Mutating a minibinder against a Pseudomonas DUF4440 protein

The target was a DUF4440 domain-containing protein from Pseudomonas.

Target sequence: MTCAYRREIHHAHVAIRDWLAGDSRADALDALMARFAEDFSMVTPHGVVLDKTALGELFRSKGGTRPGLRIEIDGESLLASGVDGATLAYREIQSDAAGRSERLSTVVLHRDDEGRLYWRHLQETFCG

Starting binder sequence: MRLSREEYERRLRAARRRRERFAEMLDRFSPHGRSGNARIYAFYLRRFVRVTREIRELEELLRR

The two are predicted to dock like this:
């Protein structure tokens, strides 16, 4: 159970890295966006709220803009879980030629009747 | 009561141009912890979100 949530967090960030770095096919954005619930929302490290539509358009505008991007995920901690999903905390370190950033994140993942995972809500806070 | 289709199309084109400019500003003030201005980035990101909603609404109106 926890392994599936951890795997989803890692796999989603691989997909995000590939998209932002320009290392994916042009149609990869649809597959990336399918990971998010239709009622997805997030709070960015800057305190801006995004829904799924805004996130998709943001990704579309930023595809290929971060060549050489690396994303490292660690420190996953299960905060709550149930039959319908889980809440996890984790750390995300991004780096490229322009610099390095670190954020602490809390994600709410939902699980449907078929066991598929969807990102329901994400809160991110910059370290420092 | 409603605007003409042509007027909605003009508004949609203008909104798309504004979104493109906001995206350029987001790239300029990137928040990678070195050179960005976080307040300015947030300012443009909020506008990017707002105009994205406006574009969706216009697209829905034009589809009927």
């Amino acid at each position: 159970m926890t392994c599936a949530y951890r795997r989803e967090i890692h796999h989603a960030h691989v997909a995000i890295r590939d998209w932002l770095a320009g290392d994916s096919r042009a149609d990869a954005l649809d597959a990336l966006m399918a990971r998010f619930a239709e009622d997805f929302s997030m709070v960015t490290p800057h305190g801006v709220v995004l829904d799924k539509t805004a996130l998709g358009e943001l990704f579309r505008s930023k595809g290929g803009t971060r060549p050489g991007l690396r994303i490292e995920i660690d420190g996953e901690s299960l905060l709550a879980s149930g039959v319908d999903g889980a809440t996890l905390a984790y750390r995300e370190i991004q780096s490229d030629a322009a610099g390095r950033s670190e954020r602490l994140s809390t994600v709410v993942l939902h699980r449907d009747d078929e066991g598929r995972l969807y990102w329901r809500h994400l809160q991110e806070t910059f370290c420092g | 009561m409603r605007l003409s289709r042509e007027e909605y199309e003009r508004r949609l084109r203008a909104a798309r141009r504004r979104r493109e400019r906001f995206a350029e500003m987001l790239d300029r003030f990137s928040p990678h912890g070195r050179s960005g201005n976080a307040r300015i980035y947030a300012f443009y990101l909020r506008r990017f979100v707002r105009v994205t909603r406006e574009i969706r609404e216009l697209e829905e109106l034009l589809r009927r």

All structures and binding outcomes described here were computed, and none was measured experimentally.

Step 1. The prediction for F48H was unfavorable for binding relative to the starting design, the first reference. In binder helix 2, Phe48 had rested against target Glu57, Leu58 and Ser61; histidine lost Ser61. The smaller, more polar ring probably covered this surface less well, and Phe48 stayed.

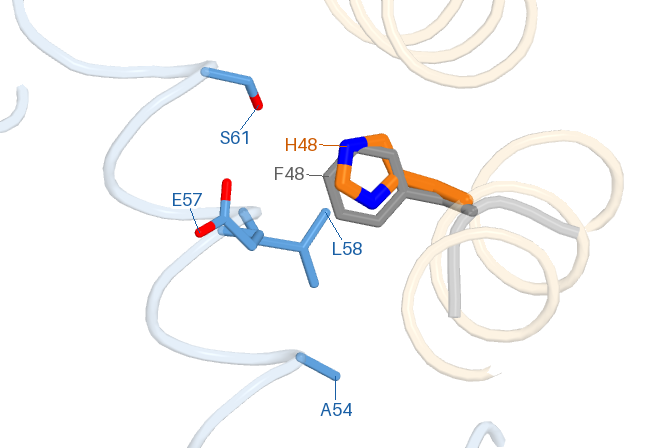
F48H is shown with the old side chain gray, the new one orange, and target Ala54, Glu57, Leu58 and Ser61 blue. Here and below, any dashes link polar atoms that lie close in one sampled model; only those that persist from model to model count as bonds in the text.

Step 2. Per the model, P31E/R56K probably enhanced recognition of the target. In the binder's loop, Pro31 had only grazed target His46 and Phe126; glutamate packed against both and formed a salt bridge with target Arg103. In helix 2, Lys56 gave up arginine's salt bridge to target Asp51 and hydrogen bond to Thr53. This step could credit neither mutation alone, and both entered the new reference.

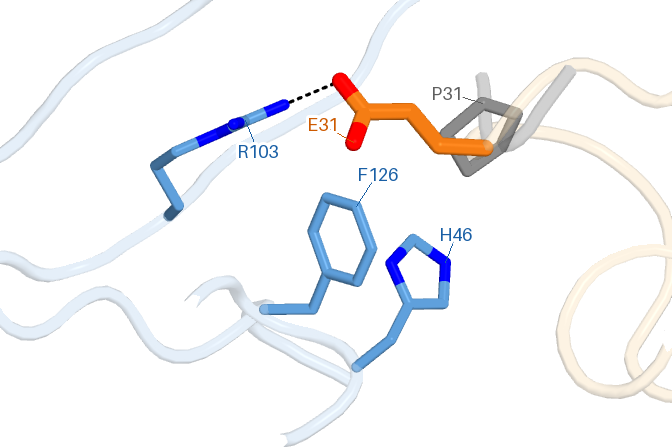
P31E is shown with target His46, Arg103 and Phe126.

Step 3. Versus the reference, E31P/T52V was predicted to bind about equally well. The restored proline touched target His46 and Phe126 but could not pair with Arg103. In helix 2, Val52 kept target Thr53 and exchanged Ala54 for Glu57. Either the salt bridge mattered little or valine offset its loss, and the reference stood.

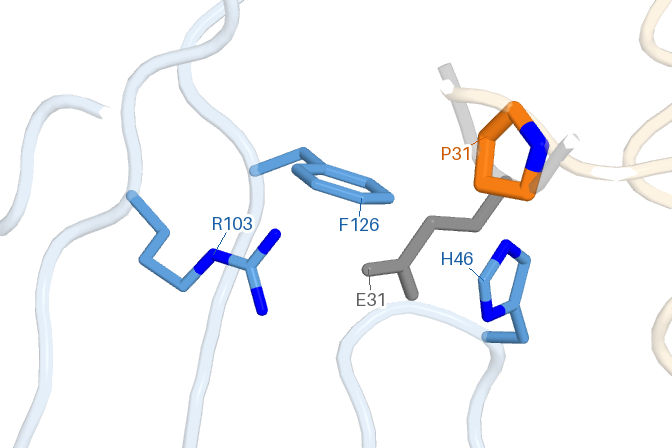
E31P is shown with target His46, Arg103 and Phe126.

Step 4. As modelled, L45F/V49W rendered the binder far less potent at binding the target. In helix 2, Leu45 had nestled among target Thr44, Val48, Leu50 and Leu58, while binder Val49 met target Ala54. The variant could not be placed reliably and was dropped; one or both aromatic rings may have crowded the interface.

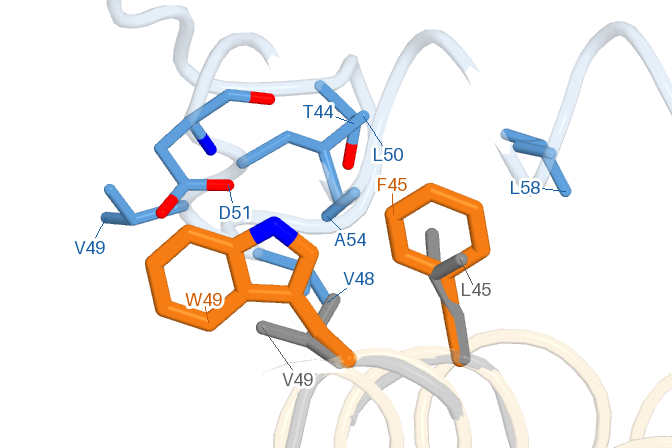
L45F/V49W is laid onto the earlier pose, with target Thr44, Val48, Val49, Leu50, Asp51, Ala54 and Leu58.

Step 5. The computed effect of E31A/V49A on binding was essentially null. Binder Ala31 made no lasting contact, and Ala49 only skimmed target Val49, Leu50 and Ala54. Neither larger side chain appeared essential, and the reference was retained.

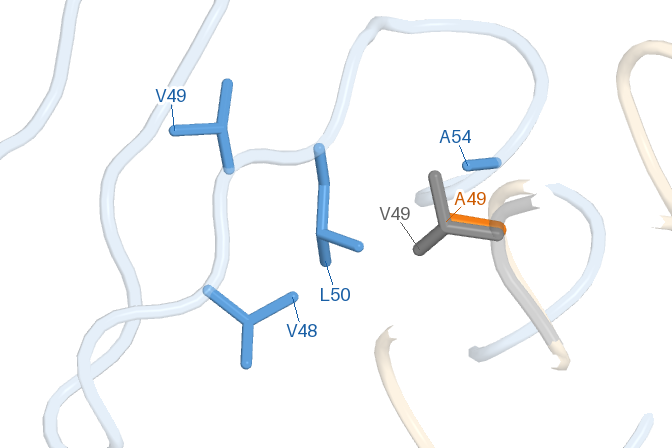
V49A is shown with target Val48, Val49, Leu50 and Ala54.

Step 6. Per the model, F48D probably impaired recognition severely. The binder lost the ring that had covered target Glu57 and Leu58, and no dependable pose emerged. A short carboxylate would plausibly suit neither the like charge of the glutamate nor the nonpolar leucine. The mutation was discarded.

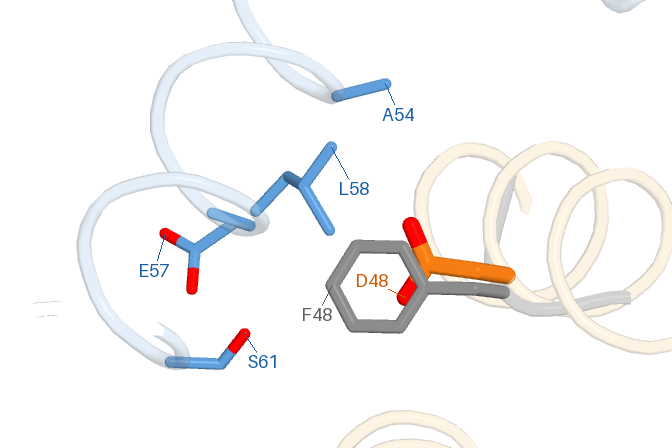
F48D is laid onto the earlier pose, with target Ala54, Glu57, Leu58 and Ser61.

Step 7. Versus the reference, A38T/L45Y was predicted to bind far worse and was set aside. In helix 2, Ala38 had scarcely reached target His46, whereas Leu45 occupied a largely nonpolar patch. Tyrosine may have been too bulky there, although the variant's placement was uncertain and threonine could have contributed.

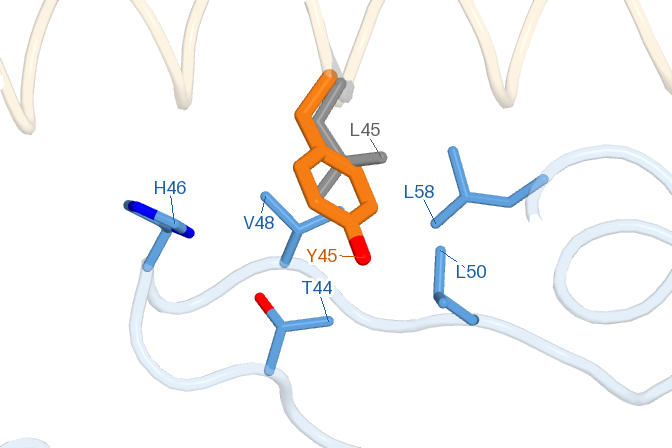
L45Y is shown with target Thr44, His46, Val48, Leu50 and Leu58.

Step 8. A23L was expected to leave the binder about as potent as the reference. In helix 1, leucine turned a glancing contact with target Ser61 into packing, but binder Glu31 lost target Arg103 and Phe126. Gains and losses may have cancelled, or both been minor; Ala23 stayed.

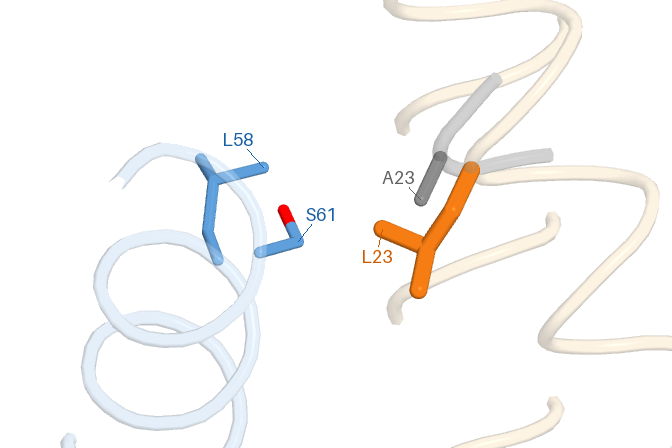
A23L is shown with target Leu58 and Ser61.

Step 9. The prediction for L45I/F48L was strongly unfavorable for binding. Binder Ile45 kept target Val48 but lost Thr44, Leu50 and Leu58, while binder Leu48 still met target Glu57 and Leu58. This suggested that isoleucine, branched close to the backbone, had an unsuitable shape, though the missing ring may also have mattered. Neither mutation was kept.

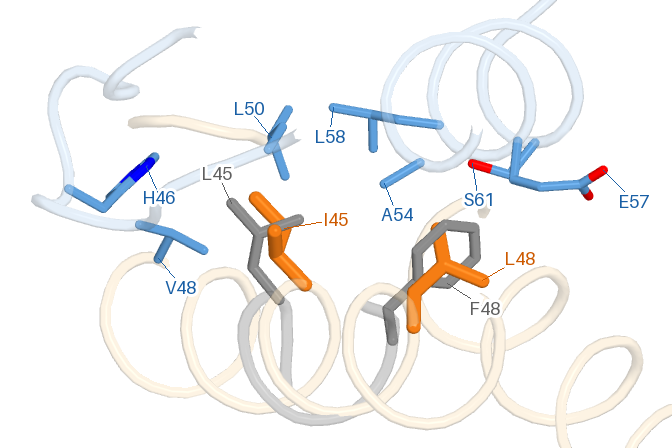
L45I/F48L is shown with target His46, Val48, Leu50, Ala54, Glu57, Leu58 and Ser61.

Step 10. Per the model, F48V probably caused a large loss of recognition. Valine held neither target Glu57 nor Leu58, and binder Ala42 and Thr52 lost target His46 and Ala54, respectively. Nonpolar character apparently did not suffice without reach, so Phe48 remained.

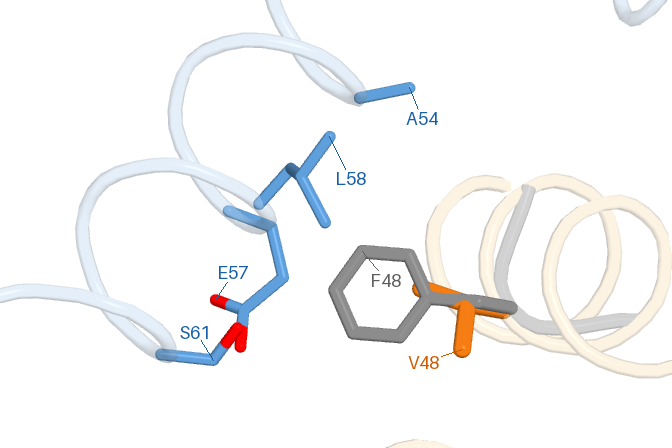
F48V is shown with target Ala54, Glu57, Leu58 and Ser61.

Step 11. Versus the reference, E31A/L45F was computed to bind far worse. No trustworthy pose showed what replaced the packing of binder Leu45. Since E31A had been tolerated in step 5, albeit with another partner, the likelier cause was a rigid ring in a site suited to leucine. The pair was rejected.

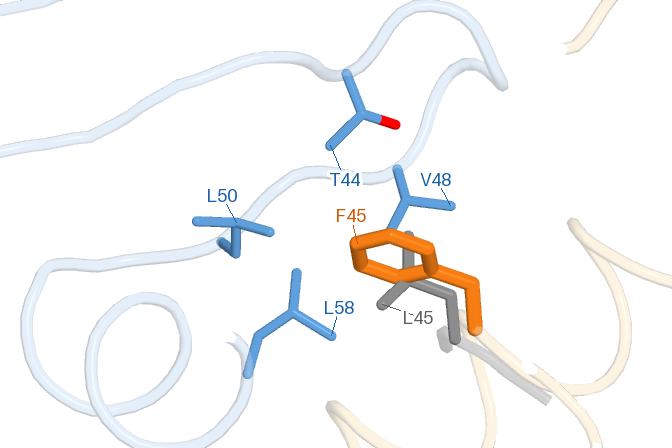
L45F is shown with target Thr44, Val48, Leu50 and Leu58.

Step 12. As modelled, T52V left the binder about equally potent. Valine preserved threonine's contacts with target Thr53 and Ala54 and added Glu57, against which binder Arg19 no longer packed. The two side chains are similar in shape, and the hydroxyl seemed dispensable. The reference was unchanged.

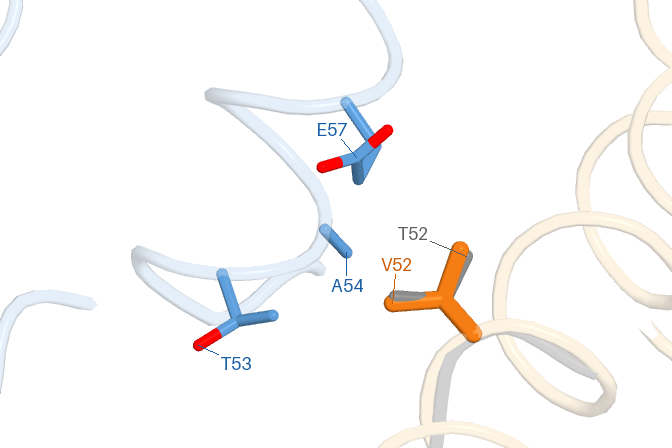
T52V is shown with target Thr53, Ala54 and Glu57.

Step 13. The predicted effect of D27E/Y41M on binding was roughly null. In helix 1, Asp27 had formed a salt bridge with target Lys62; glutamate merely brushed Lys62 and Thr65. In helix 2, methionine took over tyrosine's packing against target His46. In the binder's loop, Glu31 lost its contacts, while His32 reached target Arg66 and Arg34 hydrogen-bonded to the backbone of target Ala98, perhaps in compensation. Neither mutation was adopted.

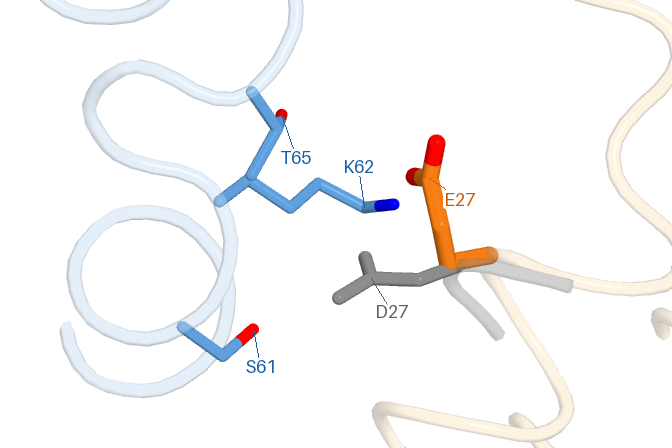
D27E is shown with target Ser61, Lys62 and Thr65.

Step 14. Per the model, D27L probably enhanced recognition of the target. Leucine traded the salt bridge with target Lys62 for packing against Thr65, and the lysine now hydrogen-bonded to binder Tyr41. Surface salt bridges often yield little because both charges must shed water, so nonpolar packing plus a new partner for the lysine may have been worth more. This variant became the reference.

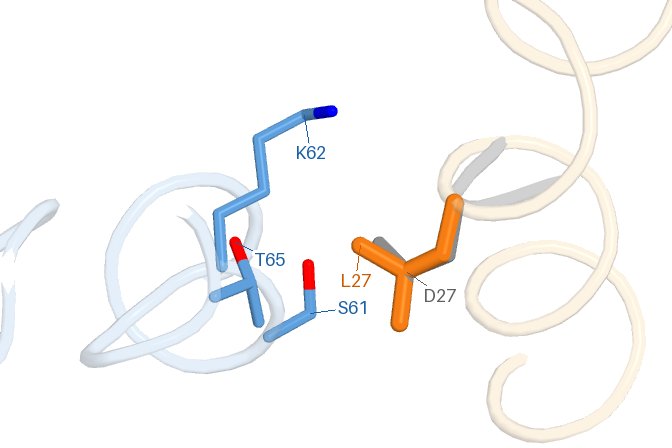
D27L is shown with target Ser61, Lys62 and Thr65.

Step 15. Versus the new reference, E31P was predicted to bind about equally well. Proline preserved a backbone hydrogen bond to target His46 but lost Arg103 and Phe126. Glu31 was retained, yet its side chain appeared to add little, pointing indirectly to R56K for the gain in step 2. The contacts did not explain why lysine would help.

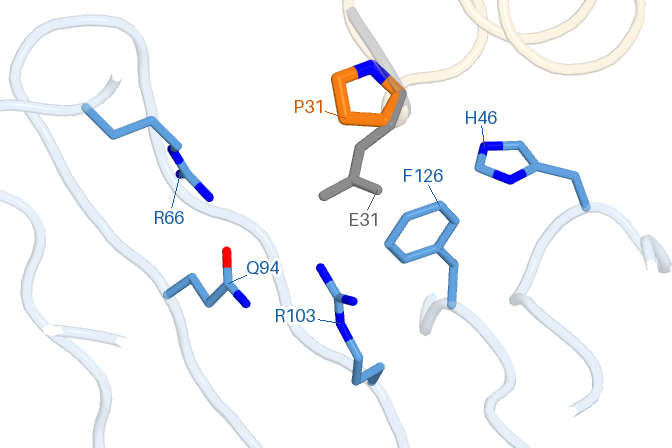
E31P is shown with target His46, Arg66, Gln94, Arg103 and Phe126.

Step 16. E24A was expected to leave binding potency about where it was. Neither glutamate nor alanine at this helix 1 position engaged the target consistently, which probably accounted for the indifference. Glu24 stayed in the binder.

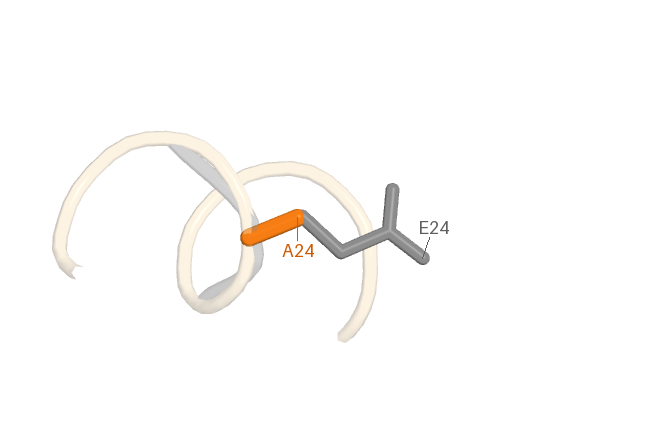
E24A is shown with no target residue close enough to draw.

Step 17. The computed effect of L26I/E31I on binding was close to null. In helix 1, Ile26 settled against target Leu58, which leucine had only grazed. Binder Ile31 made no stable contact, and neighboring His32 lost target Ser101 and Phe126. The new packing may have balanced a looser loop, and the reference held.

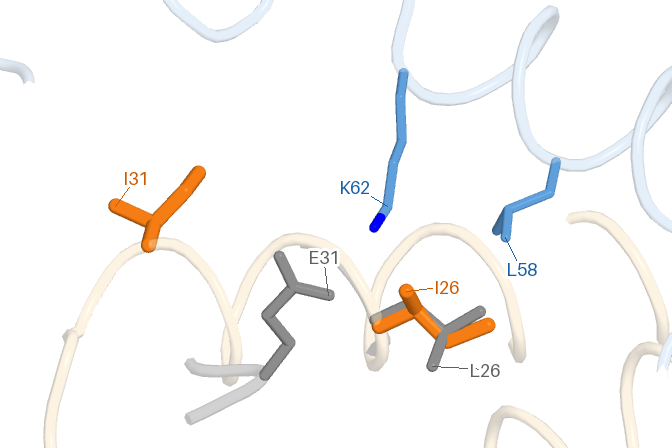
L26I/E31I is shown with target Leu58 and Lys62, the old binder laid onto the new pose.

Step 18. Per the model, T52V probably left recognition intact. Binder Thr52 had touched only target Thr53 in this reference; valine added Ala54 and Glu57, while binder Arg19 again lost its packing against that glutamate. As in step 12, the exchange seemed to bring no net benefit, and it was not kept.

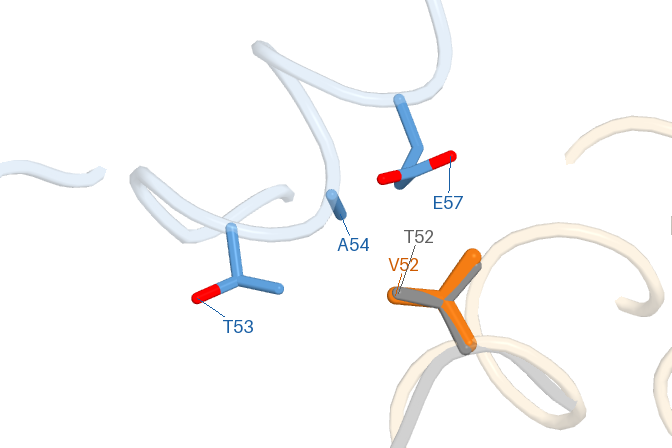
T52V is shown with target Thr53, Ala54 and Glu57.

The best design was the reference from step 14, carrying D27L/P31E/R56K. It was predicted to bind far better than the starting design, with a confidently modelled interface.

Final binder sequence: MRLSREEYERRLRAARRRRERFAEMLLRFSEHGRSGNARIYAFYLRRFVRVTREIKELEELLRR

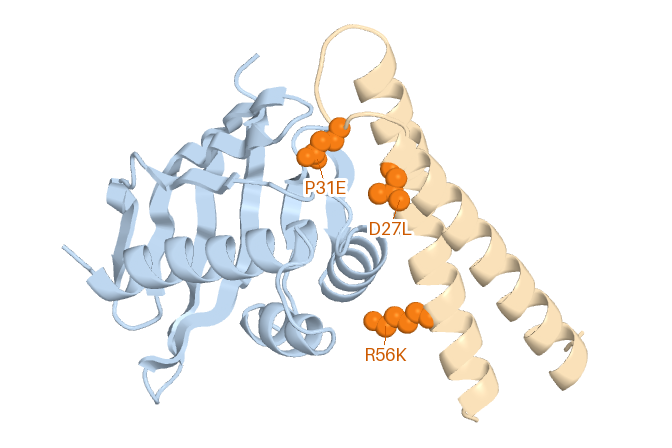
The final complex is shown with the target pale blue, the binder pale orange, and side chains that differ from the start as orange spheres.

The predictions favored a binder anchored by helix 2, with Leu45 against target Thr44, Val48 and Leu58, and Phe48 across target Glu57 and Leu58. Binder position 48 appeared to need a large nonpolar ring: histidine was worse, and aspartate and valine far worse. Every variant with phenylalanine, tyrosine or isoleucine at position 45 fared far worse, making these substitutions ones to avoid, although each came with a second mutation. Small side chains sufficed at binder position 49, where tryptophan remained suspect.

Around this core, the predictions favored leucine over aspartate at binder position 27, beside target Thr65, with binder Tyr41 engaging target Lys62. They also favored Glu31 and Lys56 together, although position 31 proved permissive and R56K was never tried alone. Binder positions 23, 24, 26, 41 and 52 tolerated the replacements tested. Overall, predicted binding seemed to depend more on well-fitted nonpolar side chains than on the salt bridges examined.